Side-chain substitutions in a minibinder against a Pseudomonas CS1 type fimbrial major subunit

A site built largely from β-strands poses a double chemical problem: a partner must satisfy exposed backbone groups with hydrogen bonds while fitting its side chains among nonpolar and polar neighbours. Here the site lay on the CS1 type fimbrial major subunit from Pseudomonas, and the partner was a 73-residue minibinder with two helices and a strand. Every structure was predicted, and every statement about binding was inferred from those models without measurement.

Target sequence: MFRKLAFTLSSVAVLMNSSLAMAATEEAITIQLKANVPGPTFHVRPPASEDWTTVQEIRWDAQRKQLIDWSKNLEVLSTTAGINAKLVSEPELISGSNKIKLDVFVHGTKVKTTSDEVVNAADALAGRQVAFEIKPVPLAGSGRHPEGNYTGTVALIFEPAAVSNP

Starting binder sequence: DDDEDDEEFKKRVEEAIKELEKEFEEASKGQPEELRKQMKKTLEALKKYLREKAEENPTPIQFIVLLFRRPQQ

Predicted starting complex, target first:
Amino acid sequence: MFRKLAFTLSSVAVLMNSSLAMAATEEAITIQLKANVPGPTFHVRPPASEDWTTVQEIRWDAQRKQLIDWSKNLEVLSTTAGINAKLVSEPELISGSNKIKLDVFVHGTKVKTTSDEVVNAADALAGRQVAFEIKPVPLAGSGRHPEGNYTGTVALIFEPAAVSNP
Amino acid sequence: DDDEDDEEFKKRVEEAIKELEKEFEEASKGQPEELRKQMKKTLEALKKYLREKAEENPTPIQFIVLLFRRPQQ
Repeated sequence: MFRKLAFTLSSVAVLMNSSLAMAATEEAITIQLKANVPGPTFHVRPPASEDWTTVQEIRWDAQRKQLIDWSKNLEVLSTTAGINAKLVSEPELISGSNKIKLDVFVHGTKVKTTSDEVVNAADALAGRQVAFEIKPVPLAGSGRHPEGNYTGTVALIFEPAAVSNP
Repeated sequence: DDDEDDEEFKKRVEEAIKELEKEFEEASKGQPEELRKQMKKTLEALKKYLREKAEENPTPIQFIVLLFRRPQQ
């Protein structure tokens, strides 16, 4: 249930990034904080066929001269309410002083640092896959992002939407 | 509600924070300095959220943290 991967690996080959070989360190970290909440079933997780525990890549399309959107699905379920999402902070990829801003969408809704419902109660109750997209924001005008190795984190928090109780 | 439940929840939140710190530490090994700085900022924001949440009714929470890079060329 918890995804906890931190490995130290060594390889017989000369490593492109020796840090990668030593640590095997490119993991998506998914942590579920459980509380004693009677009753509801709730999850937001990668599809079982996917491995998000490695560093994810935003790829470059050389012909279009633009970055390619990262697009996946999330498995979602909530039996009591819709699902809210928020960003932990505004996500960006950074190379030195250069930044690539990222827009994040869940089920077609742009996720912000404030909590908003992204999956309504009916869809959440059905237990379905919804779109999960991370889109690089182009520079204004005709600009290209400068060359470089960019890195960053995208961190989201999901929780059931507020439920009106009698 | 019950003081014992509130204290138990806060204890589990602090235990979750320790596990989160351990996982971030392991995942940051060998990463570039810029990514490690971003991971540290993310971790502090998550810890703050968890501690603020400890003041509310317990609810399920799911974090998803992805590490991204854009390789050269």

In the starting model, binder residues I61 to Q72 formed a strand paired with target segments on either side, while the helices lay against adjacent surface. Each design was made from the best one so far, called the reference. All substitutions were in the binder.

The first design combined E26T, K29Q and F68Y, and it ranked lower than the starting sequence. Binder positions 26 and 29, in the first helix and the following loop, had little contact with the target. On the strand, F68 had packed against target Q56, I58, W70, I134 and V154. Tyrosine kept the backbone bond to target G152 but packed only against E57 and I58, and the binder shifted. Its hydroxyl may have been unsuited to this largely nonpolar pocket, although F68Y was not tested alone.

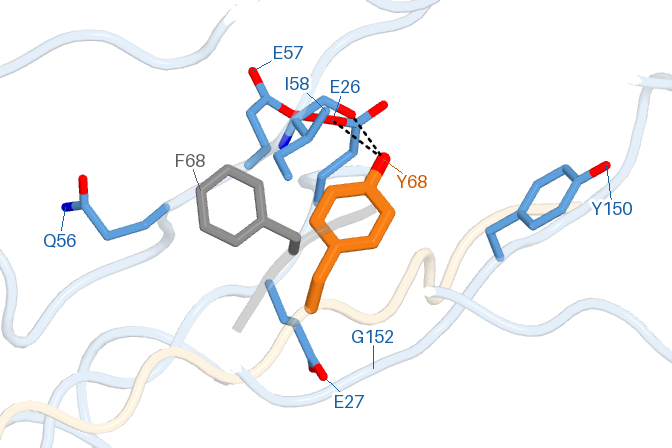
F68Y with target Q56, E57, I58 and G152, showing the old side chain in gray, the new one in orange and target residues in blue. Here and below, any dashes link polar atoms that lie close in one sampled model; the text counts only contacts that most of the models share.

With A27L, in the first helix, predicted binding was reduced. Alanine had only grazed target E27, whereas leucine rested against target E27 and I29. The binder also changed position, suggesting that the extra bulk was accommodated at some cost to the overall fit.

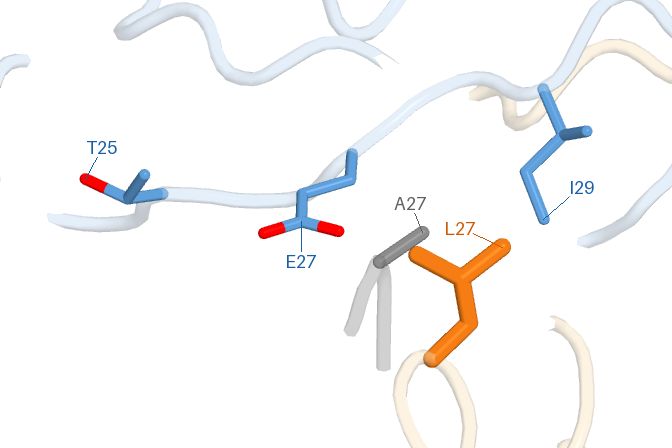
A27L beside target T25, E27 and I29.

A design carrying K22Y, A27F and R70H was inferior by the score. Binder position 22 stayed away from the interface, and F27 reached target M16 and I29. Near the end of the strand, H70 kept contact with target L67 and Y150, added W60, and hydrogen-bonded to the backbone of I58 instead of P146. A large residue at binder position 27 had again accompanied a decline, but its effect could not be separated from the others.

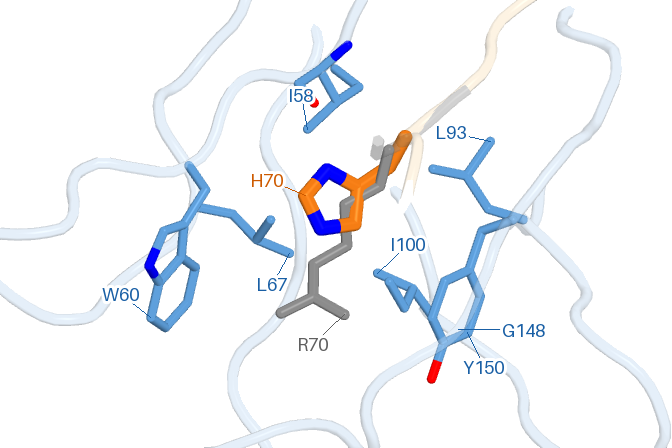
R70H among target I58, W60, L67 and Y150.

Together, E23D, P58L and L67N were expected to hurt binding. Binder D23 still touched target I29, and loop position 58 moved from target A35 to N36 as the binder shifted. On the strand, asparagine preserved the backbone bond to target Q56 but traded leucine's packing against target V55 and T153 for a hydrogen bond to T153. That polar contact may not have repaid the lost nonpolar one, though any of the substitutions could have contributed.

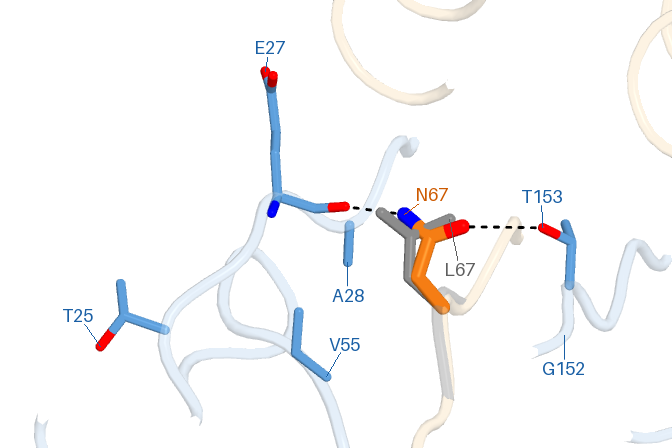
Binder L67N near target V55, G152 and T153.

Y49F, in the second helix, left predicted binding essentially unchanged. Removing the hydroxyl eliminated a hydrogen bond to target E159, while the ring stayed against target I157 despite some movement of the binder. The bond therefore appeared to contribute little, and the starting sequence remained the reference.

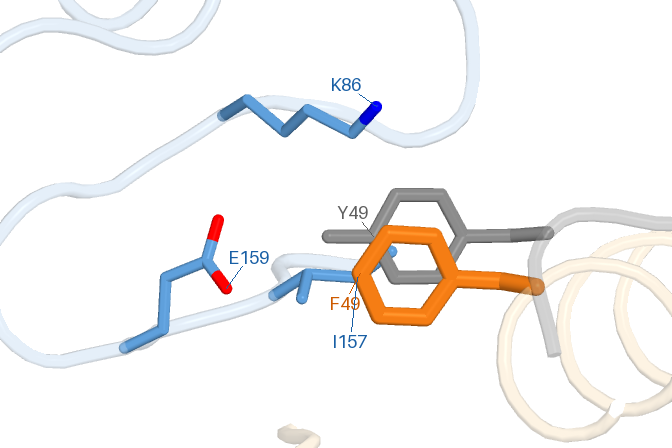
Y49F with target K86, I157 and E159.

R70A improved predicted binding and was carried forward. Arginine had lain against target L67 and Y150 and hydrogen-bonded to the backbone of P146. Alanine kept the backbone pairing with target Y150 and packed against I58 and L67. As the binder resettled, its Q72 lost a bond to target N149 but gained contact with W60 and a bond to the backbone of H145. Removing a long, charged side chain from hydrophobic surroundings plausibly let the end of the strand seat better.

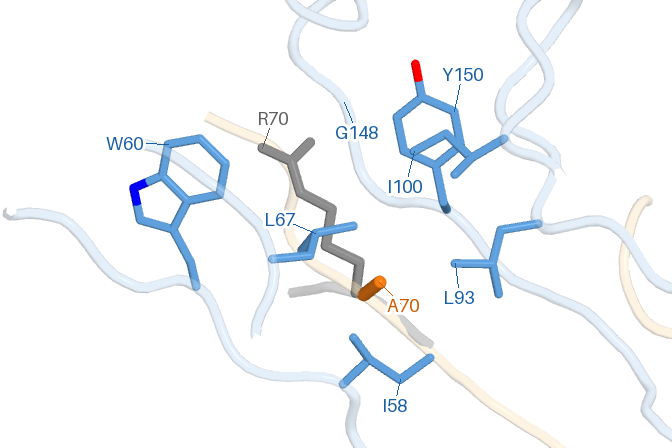
R70A among target I58, L67, L93, I100 and Y150.

The S28E design ranked about level with the new reference and was not retained. Neither serine nor glutamate made a lasting target contact from this position in the first helix. The binder moved and its F9 met target F7, with no evident benefit.

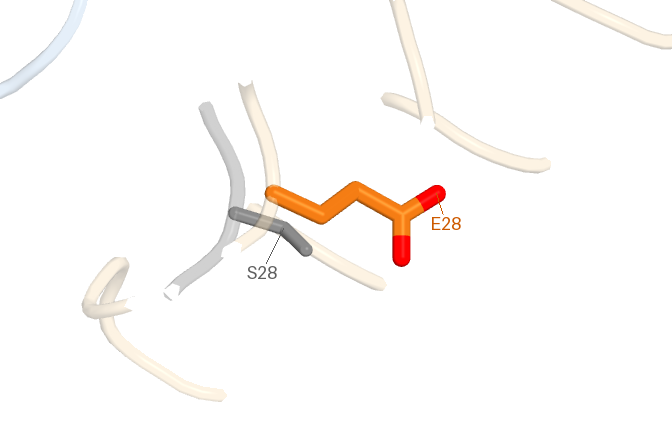
S28E, with no target residue near enough to be drawn.

After F63Q, on the strand, predicted binding was about the same. Phenylalanine had packed against target I157; in a shifted arrangement, glutamine touched target V12 and hydrogen-bonded to the backbone of A13. An aromatic ring thus seemed dispensable here, but the substitution was not adopted.

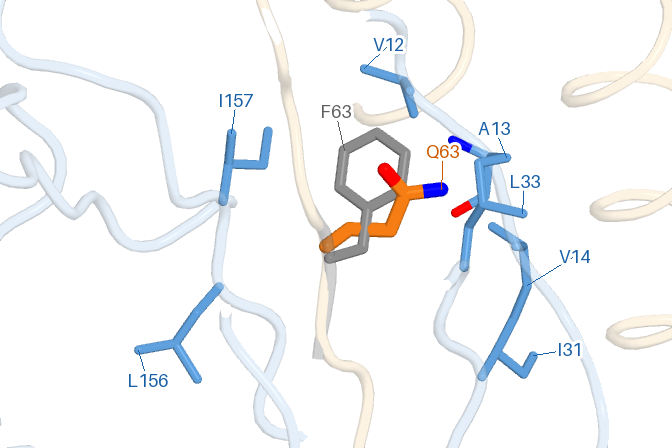
F63Q with target V12, A13, I31 and I157.

The combination of F9W, L50E and A70L was neither superior nor inferior by the score. In the helices, W9 met target F7, while E50 gave up leucine's contact with target L9 and only brushed S10. Binder L70 added target Y150 to the packing that alanine had made, but binder Q72 lost its hold on target W60 and H145. These gains and losses may have cancelled, and the reference kept A70.

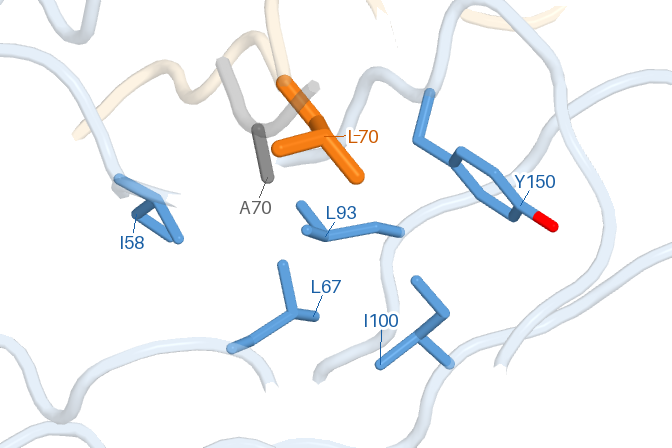
A70L surrounded by target I58, L67, L93, I100 and Y150.

L35H, in the second helix, was expected to give a stronger binder, and this design became the reference. Leucine had simply rested against target T151 and G152. Histidine preserved that packing and added hydrogen bonds to target T151, T153 and the backbone of G152. The binder also shifted, bringing its E34 against target G96 and its Y49 against target K86. An imidazole ring can both pack and hydrogen-bond, which probably suited this patch of threonine hydroxyls and accessible backbone.

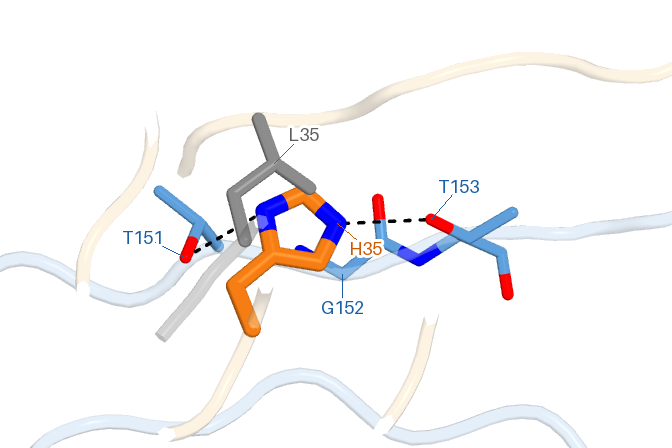
L35H against target T151, G152 and T153.

A design with E23Q, P60D and F63I ranked higher, and all three substitutions were carried forward. Binder Q23 lay against target I29, whereas glutamate had made no persistent contact in the reference. In the loop before the strand, D60 kept proline's contacts with target F42 and P160 while adding a salt bridge to K34 and a hydrogen bond to the backbone of A35. Binder I63 gave up packing against target I157 but paired with the backbone of I31, and binder I61 paired with target L33. Charge complementarity and isoleucine's preference for strands may both have secured this edge of the interface, but no substitution was isolated.

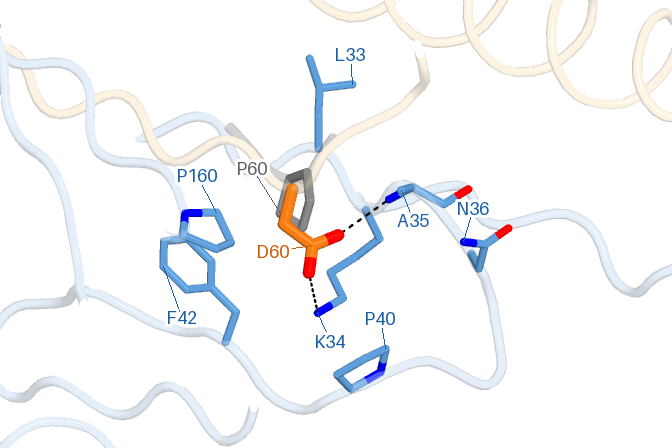
P60D with target K34, A35, F42 and P160.

Introducing D5E, R12E and Q62A left the ranking much as it was, and none was kept. In the first helix, E5 scarcely reached target R3, and E12 touched target L5 in place of arginine's bonds to the backbone of K34 and A35. On the strand, A62 lost glutamine's contacts with target I31 and Q32 but retained V44 and the backbone pairing with F158. The lost interactions were either minor or offset by gains such as binder I64 meeting target W52.

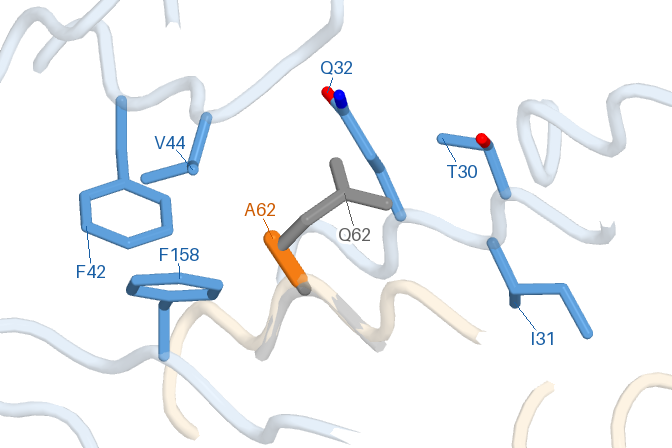
Q62A near target I31, Q32, V44 and F158.

V13I made no appreciable difference to predicted binding and was set aside. Both side chains, in the first helix, only skimmed target L33, so the added carbon found no new packing. Binder R12 lost its bond to the backbone of target A35 without apparent cost.

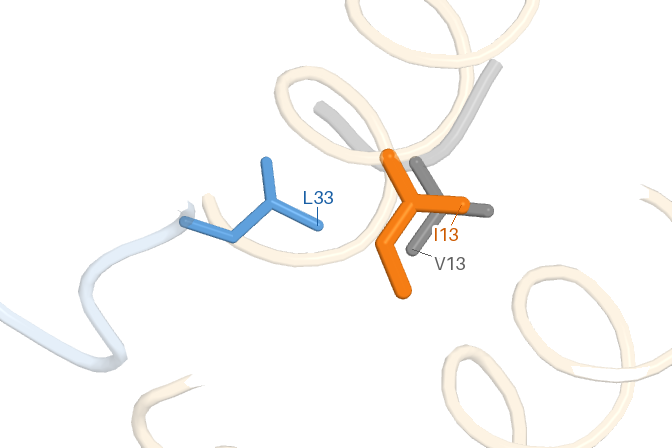
V13I beside target L33.

A45G, in the second helix, was expected neither to help nor to hurt, and alanine was retained. Contact with target V88 was marginal before and after, suggesting that the methyl group did little at the interface.

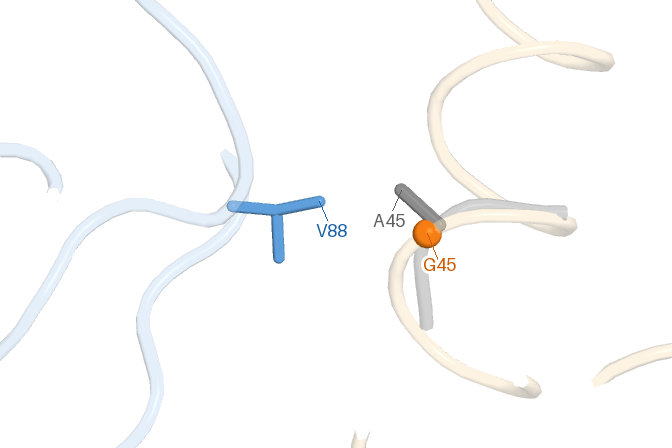
A45G beside target V88.

Y49R, Q62L and I64F together were expected to yield a weaker binder. R49 lost tyrosine's bond to target E159 and, although it bonded to the backbone of V88, placed a positive charge near target K86. Binder L62 packed against target F158 but lost the hydrogen bond to the backbone of I31. Binder F64 reached beyond target V44 and F158 to T30, R45, P46, W52 and L74, while its strand neighbours V65 and L66 lost contact with target A155 and A28, respectively. Charge repulsion or crowding of the strand could have explained the decline, and the reference stood.

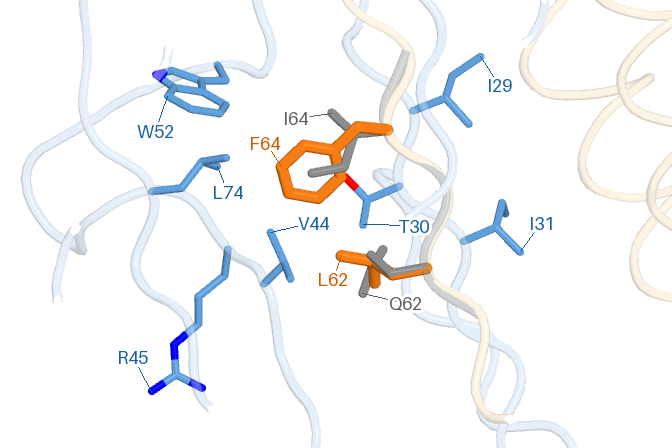
I64F and Q62L with target T30, I31, V44, R45, W52 and L74.

With T42I, in the second helix, predicted binding was effectively unchanged. Threonine had lightly touched target V88, S89, T153 and A155. Isoleucine packed more definitely against T153, but binder Q38 lost its packing against target G152, an apparently even exchange that was not carried forward.

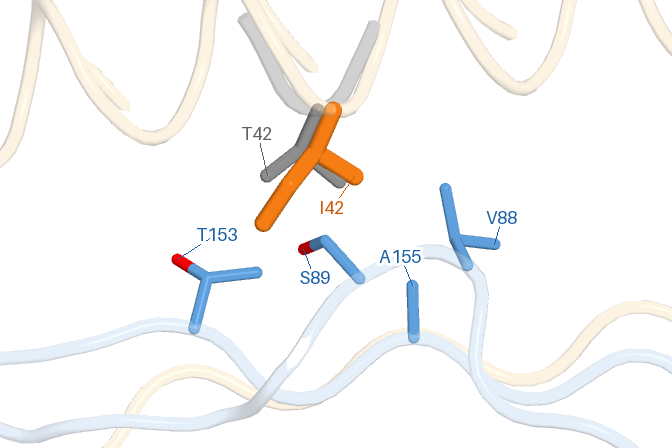
T42I near target V88, S89, T153 and A155.

S28E, made this time in the reference containing H35 and D60, ranked about the same and was not adopted. Position 28 again had no stable contact with the target, and a new contact between binder I64 and target W52 brought no clear advantage.

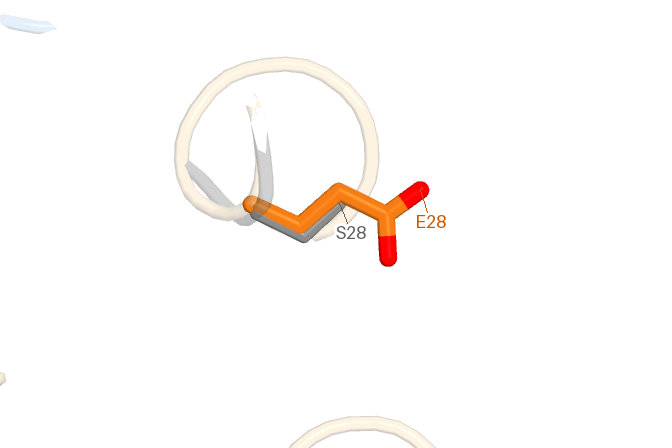
S28E, shown without target residues because none lay close enough.

The best design overall carried E23Q, L35H, P60D, F63I and R70A. It ranked far higher than the starting sequence, and its interface was predicted with confidence.

Final binder sequence: DDDEDDEEFKKRVEEAIKELEKQFEEASKGQPEEHRKQMKKTLEALKKYLREKAEENPTDIQIIVLLFRAPQQ

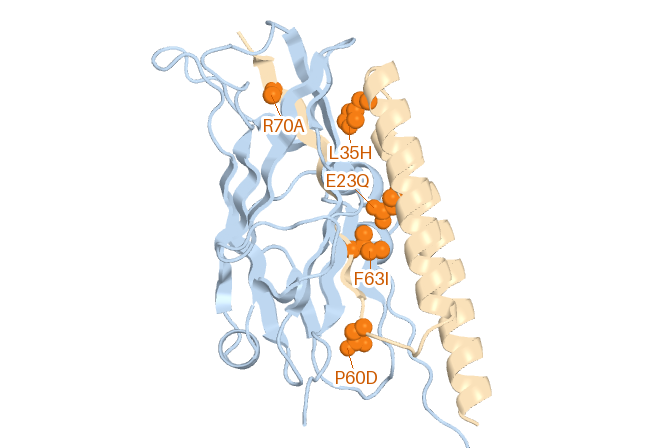
The final complex, with the target in pale blue, the binder in pale orange and side chains that differ from the start as orange spheres.

The predictions favored a binder whose strand paired with the target backbone from I61 to Q72 and presented hydrophobic side chains along it: I64 against target V44 and F158, L66 against target W52, W70 and F132, L67 against target V55, and F68 in the pocket around target I58, W70, I134 and V154. Single substitutions supported alanine over arginine at binder position 70, where leucine also seemed tolerable, and a hydrogen-bonding histidine at position 35 facing target T151 and T153. Aspartate at binder position 60, beside target K34, was favored as part of a set with Q23 and I63. From the second helix, L46 and an aromatic residue at position 49 covered target I157, and binder K53 paired with target E159.

The predictions were indifferent to the changes tried at binder positions 13, 28, 42 and 45, and they disfavored added bulk at position 27. With less certainty, because these came in combinations, they also argued against a hydroxyl on the ring at binder position 68, a polar residue at 67, a large aromatic at 64 and a positive charge near target K86.